The target is a dehydrogenase from Oceanospirillaceae, and the sequence used here may be a single domain of it.

Target: MTDFYTYHLNLMKLAYNNLIKQPPFNDPAISADDAEFLEQFEALTKGFEKNETWAYEEGQLILSRLVRAYPHLVHLVARDLFWLFGGDCLHHMADEELERFAELDEARAEAERKGEPFDYLSERTRRFN

Starting 92-residue minibinder: NSLIEMAEELLEKIEEEGLDGEEIEELKELVKEKIEELKEILEEGNLTKEQKREYRFIKNEFINAFWRLLRLVEEQLEKEEREEEREEREER

A model of the two together, with the target as the first chain:
């Protein structure tokens, strides 16, 4: 059983761990700008873990910066995070992705309304084949 | 739609409990706005590909606003419940 919160937190941690292994982030002489991006990404994970409101707006900015400044690394960040943060991030998503994530969120809401547990990982996996 | 129904119930609860606050008022108005936008698009019947995409964007914003509002309401109700319990103990 993996709930919505834990699922997305794990994806953020995975993305960070993968990013730090790639150029330019793995360079001992990392630039101030690149170091700032990593710092922001780590802070985002902590803010989301504490359920802080600012994390959603900051996530939009960080992912937009990823796409513009580090396009070769975008594939290391799960699409789920683009949907989670929303806003301009959604412009990078295909119609089919948007539909499936919206359907997944509706299923989650229906389960919550009924007081039923929702295994987010299992439902997400089933719907995305 | 379960999300719209849940949101409408939450809006009623806010009024019934007399909950207020700057962030609650902002999210309440945003949720109302997005519900209206979603309903308006759904009334058109035959949506173009671009309209379906717009619907999903609006829905994403609605979902985020709804869950944020729900959390604030729950936190405020929990705070009020603890204050009531403290006051009862002090009156003894």
């Amino acid at each position: 059983m993996t709930d919505f919160y834990t699922y997305h937190l794990n994806l953020m941690k995975l993305a960070y761990n993968n990013l730090i292994k790639q150029p330019p982030f793995n360079d001992p002489a990392i630039s101030a700008d690149d170091a700032e991006f990593l710092e922001q990404f780590e802070a985002l994970t902590k803010g989301f873990e504490k359920n802080e409101t600012w994390a959603y707006e900051e996530g939009q900015l960080i992912l937009s910066r990823l796409v513009r400044a580090y396009p070769h690394l975008v594939h290391l960040v799960a699409r789920d995070l683009f949907w989670l943060f929303g806003g301009d991030c959604l412009h990078h998503m295909a119609d089919e992705e948007l539909e499936r994530f919206a359907e997944l969120d509706e299923a989650r809401a229906e389960a919550e309304r009924k007081g039923e547990p929702f295994d987010y990982l299992s439902e997400r996996t089933r719907r995305f084949n | 739609n379960s999300l719209i129904e849940m949101a409408e119930e939450l809006l009623e609860k806010i009024e019934e409990e007399g909950l207020d606050g700057e962030e609650i008022e902002e999210l309440k108005e945003l949720v109302k706005e997005k519900i209206e936008e979603l309903k308006e698009i759904l009334e058109e019947g035959n949506l173009t590909k671009e309209q379906k995409r717009e619907y999903r964007f609006i829905k994403n914003e609605f979902i985020n606003a709804f869950w944020r509002l729900l959390r604030l309401v729950e936190e405020q109700l929990e705070k009020e419940e603890r204050e009531e319990e403290r006051e009862e103990r002090e009156e003894r």

The site is largely helical. It includes the target's hydrophobic Trp83, Leu90 and Leu98, followed by a charged stretch running to Arg113. The binder meets it mainly through helices 1 and 3. All structures and outcomes here are computed predictions, with no experimental check.

Each design is built on the best one so far, called the reference, and compared with it. Edited residues belong to the binder, and the partners they contact belong to the target.

## Design 1

M6L replaces a methionine resting on the target's Ala109 and Arg113, and R71I an arginine lying against Asn51. In short, binding is likely better, and this design becomes the reference. Leu6 keeps both partners and adds Glu112, while Ile71 adds Thr53. Branched hydrophobic side chains may fit these edges more snugly than long, flexible ones, though neither edit is tested alone.

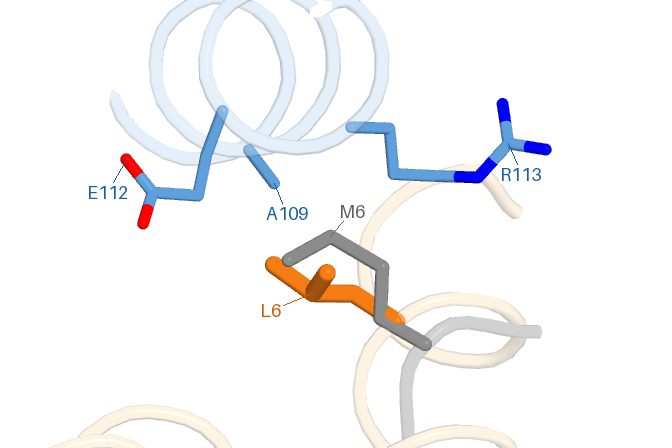
M6L beside the target's Ala109, Glu112 and Arg113, with the old side chain gray, the new one orange and target residues blue. Throughout, dashed lines are the polar contacts of just the one model drawn; the text follows the consensus of the predictions, so the two can differ.

## Design 2

E23D shortens a side chain hydrogen-bonded to the target's Thr53. N60V replaces an asparagine that bonds to the Trp83 backbone and packs against Trp83 and Leu90. This is probably a much worse binder, and the reference stands. Asp23 only grazes Thr53, and Val60 keeps the packing but has no polar group for the bond. The binder's Lys49 also loses its salt bridge to Asp95. The missing polar contacts may explain the decline.

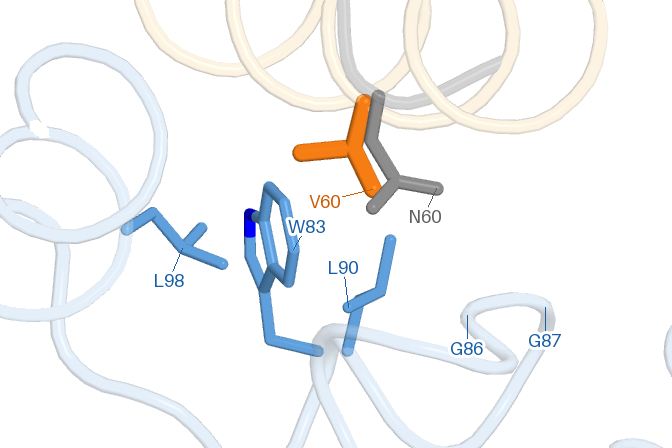
N60V near the target's Trp83, Leu90 and Leu98.

## Design 3

R53W replaces an arginine that bonds to the backbone of the target's Leu90 and Met93, pairs with Asp95 and lies against Leu98. R68N replaces one touching Tyr56 and paired with Glu57. The design is predicted to bind far more loosely and is dropped. No reliable bound arrangement emerges, so new contacts cannot be described. Both salt bridges require a positive charge, and a rigid tryptophan is unlikely to reproduce arginine's hydrogen bonding.

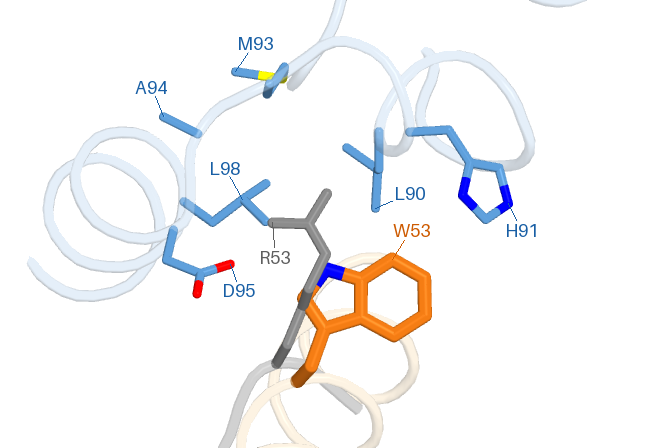
R53W near the target's Leu90, Met93, Asp95 and Leu98.

## Design 4

R56L alone replaces an arginine that packs against the target's Leu98 and Glu99 and forms a salt bridge with the latter. Predicted binding after this edit is stronger, giving a new reference. Leu56 keeps both packing contacts, and the binder's Lys52 takes over the bridge to Glu99. Leucine probably suits the nonpolar surface of Leu98, while the neighboring lysine still satisfies the charge.

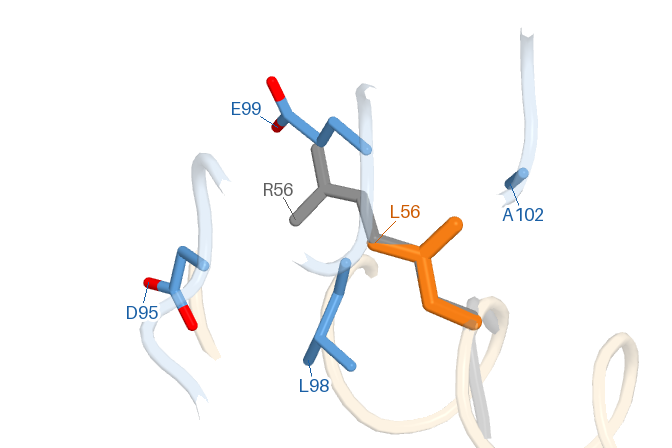
R56L beside the target's Leu98 and Glu99.

## Design 5

L3Y changes a leucine on the target's Asp105, Glu106 and Ala109, and K52N removes the charge paired with Glu99. N60V again alters the partner of the Trp83 backbone, and W67Q replaces a ring lying against Arg108. Predicted affinity declines from the reference, which is retained. Tyr3 hydrogen-bonds to Arg108 and Asn52 to Glu99, Gln67 moves to Tyr56, and Val60 again lacks the backbone bond. The new bonds apparently do not make up for the lost interactions.

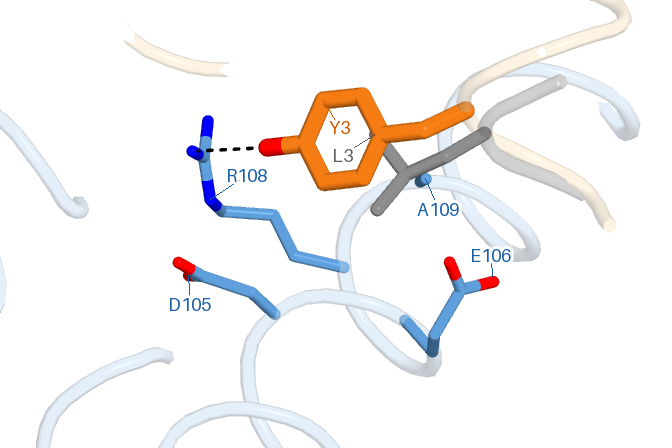
L3Y near the target's Asp105, Glu106, Arg108 and Ala109.

## Design 6

S2G removes a side chain bonded to the target's Glu110, and E5K reverses the charge paired with Arg113. K49E changes a lysine that only brushes Asp95, and F57D replaces a ring packed against Leu90, His91 and Leu98. The likely result is much worse binding, and none of the edits is kept. The binder has no dependable predicted position. Plausible causes include like charges facing Arg113 and Asp95, and an acid placed on a hydrophobic patch.

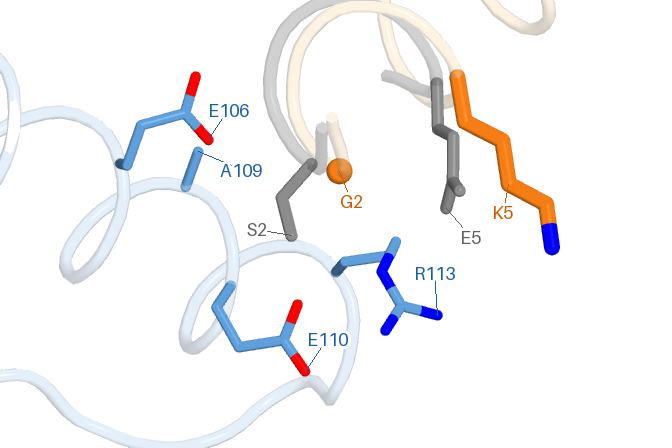
S2G and E5K, laid onto the earlier design's pose, near the target's Glu106, Ala109, Glu110 and Arg113.

## Design 7

N1F changes a residue at the fringe of the target's Glu106, and L3F one on Asp105, Glu106 and Ala109. L56A trims the contact with Leu98 and Glu99, and L72P replaces a leucine on Thr53. The result is probably a far poorer binder and is discarded. Phe1 gains Glu106, but Phe3 keeps only Ala109, Ala56 keeps only Leu98, and Pro72 scarcely reaches Thr53. The binder's Lys52 loses its salt bridge. Thinner packing and a proline within helix 3 could both contribute.

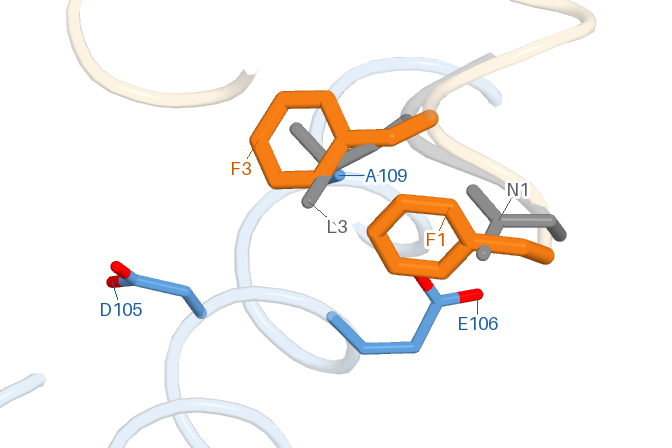
L3F and N1F near the target's Asp105, Glu106 and Ala109.

## Design 8

K52R and K59V replace lysines paired with the target's Glu99 and Glu106, respectively. N60F changes the asparagine bonded to Trp83, and N64I one resting on Tyr56. Much looser binding is predicted, so the reference is unchanged. No trustworthy pose is available to explain this. Valine cannot form a salt bridge, however, and phenylalanine adds bulk while removing a hydrogen-bond donor.

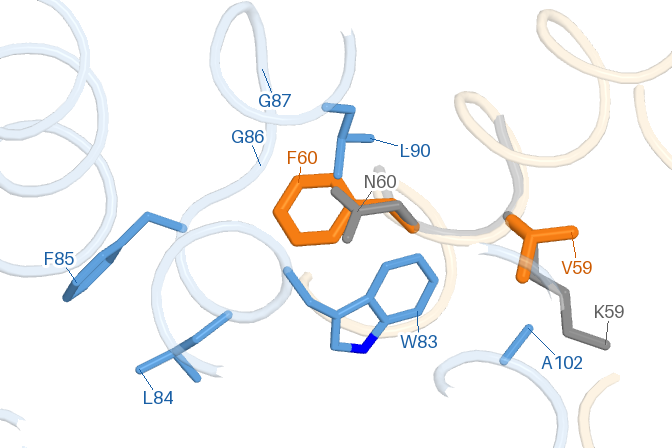
N60F and K59V near the target's Trp83, Leu84, Leu90 and Ala102.

## Design 9

E23A removes the hydrogen bond to the target's Thr53, and K49V replaces the lysine that skims Asp95. Predicted binding after these edits is about the same, and they are not adopted. Ala23 has no persistent contact, and Val49 stays marginal. Both positions appear peripheral, which suggests that N60V mattered more than E23D in design 2.

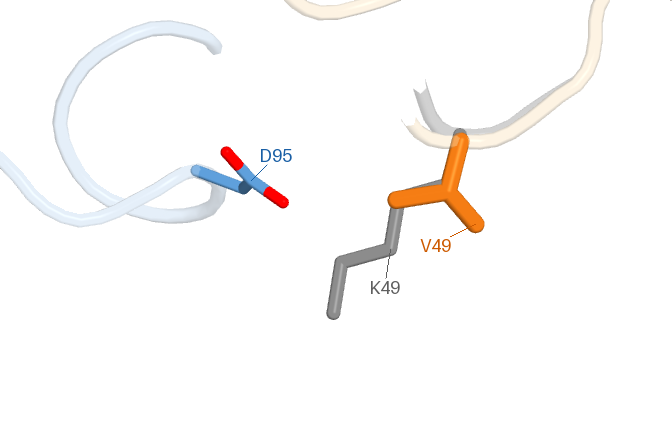
K49V near the target's Asp95.

## Design 10

L56Q puts a polar side chain where leucine meets the target's Leu98 and Glu99. K59G removes the lysine that packs against and pairs with Glu106. Predicted affinity falls far below the reference, which stays in place. Gln56 touches only Leu98, Gly59 makes no lasting contact, and the binder's Lys52 loses its bridge to Glu99. Two acidic partners are thus given up, and glycine may also weaken the helix.

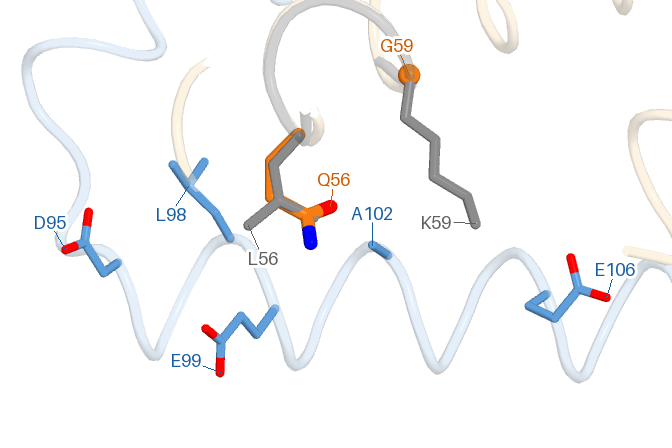
L56Q and K59G near the target's Leu98, Glu99 and Glu106.

## Design 11

S2A removes a hydroxyl bonded to the target's Glu110, and L3A trims the contact with Asp105, Glu106 and Ala109. E22A changes a residue with no steady partner, and R68Q neutralizes one touching Tyr56 and paired with Glu57. In brief, there is likely little change, and the reference is kept. Ala2 preserves the packing and a backbone bond to Glu106, Ala3 makes only faint contact, and Gln68 retains Tyr56. The lost contacts may be dispensable, or offset by a new bond from the binder's Asn64 to the Leu84 backbone.

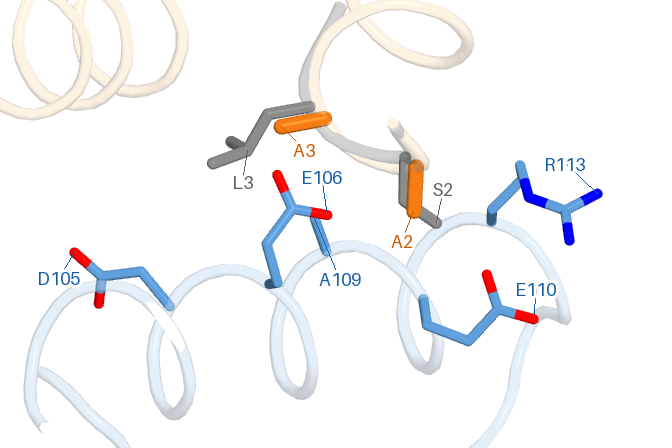
S2A and L3A near the target's Glu106, Ala109 and Glu110.

## Design 12

L56F enlarges the residue on the target's Leu98 and Glu99, and F57S removes the ring on Leu90, His91 and Leu98. N64L and W67D replace the partners of Tyr56 and Arg108, respectively. This is probably a much weaker binder and is set aside. Phe56 reaches Trp83 and Ala102, Ser57 bonds to the Gly87 backbone, and Leu64 adds Leu84. Asp67 pairs with Arg108 but sits close to the acidic Glu112. That repulsion and the lost packing at position 57 may outweigh the gains.

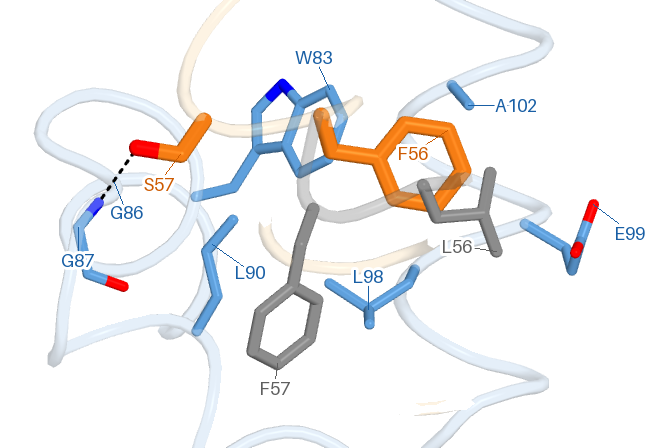
L56F and F57S near the target's Trp83, Gly87, Leu90 and Leu98.

## Design 13

E5R reverses the charge paired with the target's Arg113, and R53L removes the bonds to Leu90, Met93 and Asp95. F57Q replaces the ring on Leu90, His91 and Leu98, and R68M the arginine paired with Glu57. The design is expected to bind much less tightly than the reference and is not carried forward. Arg5 now faces a like charge, Leu53 hardly meets the target, and Gln57 keeps only Leu90. Met68 packs against Thr53 and Tyr56, which evidently does not compensate.

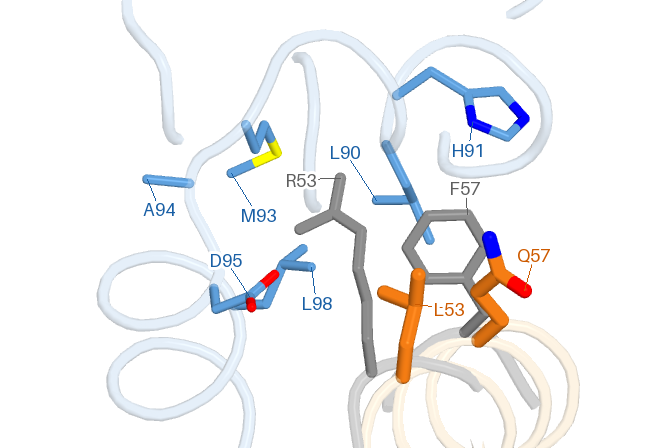
R53L and F57Q near the target's Leu90, His91, Asp95 and Leu98.

## Design 14

L56R restores arginine where leucine rests on the target's Leu98 and Glu99, and N60V replaces the asparagine bonded to Trp83. Modelled binding after these edits is far weaker, and the reference holds. Arg56 pairs with Glu99 in place of the binder's Lys52 but does not pack against Leu98. Val60 again lacks the backbone bond. The result is consistent with designs 2, 4 and 5, although N60V is never tested alone.

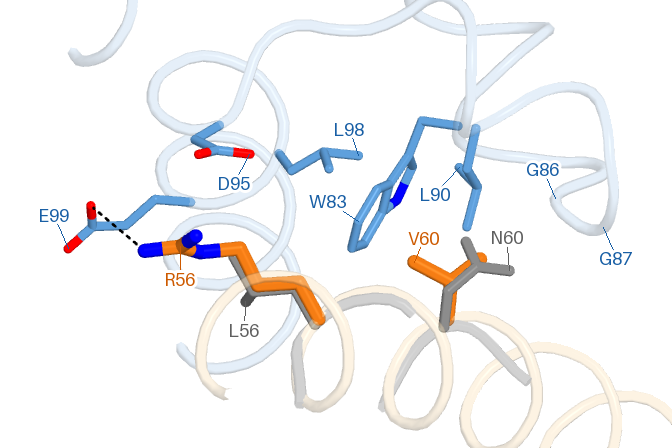
L56R and N60V near the target's Trp83, Leu90, Leu98 and Glu99.

## Design 15

I63R alone replaces an isoleucine lying against the target's Asp105. Predicted affinity shows no real departure from the reference, so the edit is not adopted here. Arg63 pairs with Asp105 and bonds to the backbone of Trp83 and Leu84, while the binder's Leu3 loses Asp105 and Glu106. Those losses, or the cost of taking a charge out of water, may cancel the gain.

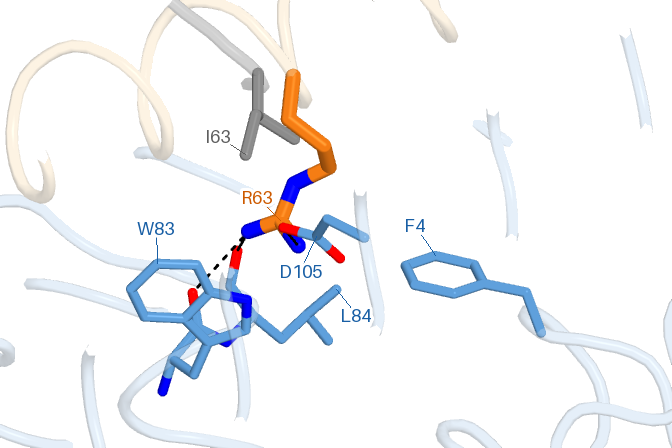
I63R near the target's Trp83, Leu84 and Asp105.

## Design 16

S2A removes the hydroxyl bonded to the target's Glu110, I63R changes the residue on Asp105, and R68Q removes the charge paired with Glu57. L70R replaces a leucine with no regular partner. Binding is likely better, and all four edits enter the reference. Ala2 keeps its packing, Arg63 repeats its polar contacts, Gln68 meets Thr53 and Tyr56, and Arg70 pairs with Glu112. The binder's Trp67 shifts from Arg108 to Phe4 and Tyr56. L70R is the only edit not seen in an earlier neutral design, but the gain may depend on the combination.

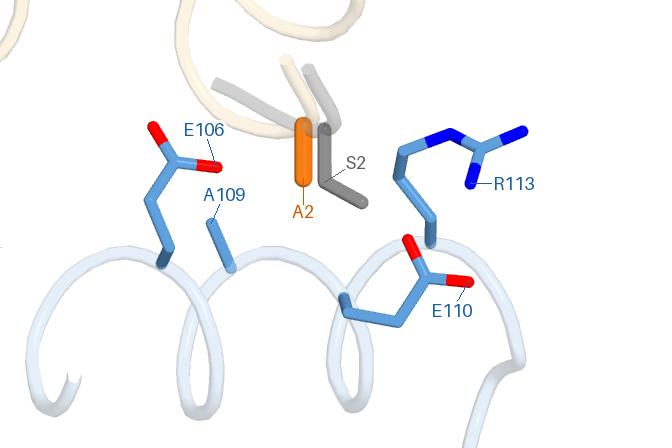
S2A near the target's Glu106, Ala109 and Glu110.

## The final design

Design 16 is the best overall, carrying S2A, M6L, R56L, I63R, R68Q, L70R and R71I. It is predicted to bind far better than the start, with a confidently modelled interface.

Final sequence: NALIELAEELLEKIEEEGLDGEEIEELKELVKEKIEELKEILEEGNLTKEQKREYLFIKNEFRNAFWQLRILVEEQLEKEEREEEREEREER

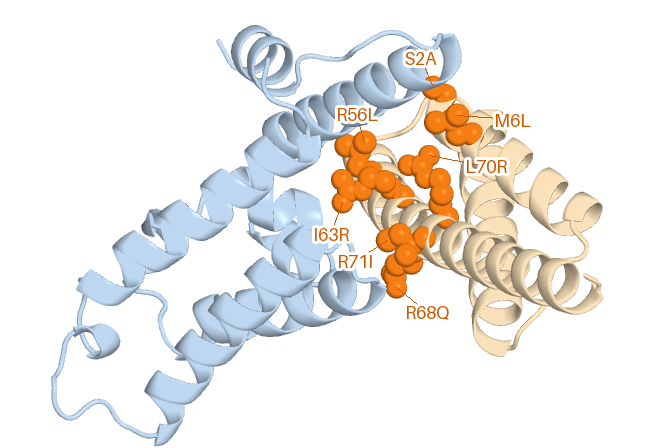
The final complex, with the target pale blue, the binder pale orange and side chains that differ from the start as orange spheres.

## What the target wants

The predictions favor a helix 3 that combines hydrophobic packing with well-placed polar groups. The binder's Leu56 and Phe57 cover the patch around the target's Leu98. Beside them, the binder's Arg53 and Asn60 bond to the target backbone, and its Arg53 and Lys59 pair with Asp95 and Glu106. Every design altering position 53, 57, 59 or 60 fares worse, though always with other edits present. Only the preference for leucine over arginine at 56 is shown in isolation.

Toward the edges, the favored binder has leucine at 6, isoleucine at 71 and an acid at 5 facing the target's Arg113. Its arginines at 63 and 70 meet Asp105 and Glu112, as part of a beneficial combination. Binder positions 2, 3, 22, 23, 49 and 68 tolerate at least some substitution.

The predictions argue against small or polar residues at binder positions 56 and 57, nonpolar replacements for the hydrogen-bond donors at 53 and 60, like charges across the interface, and glycine or proline within helix 3.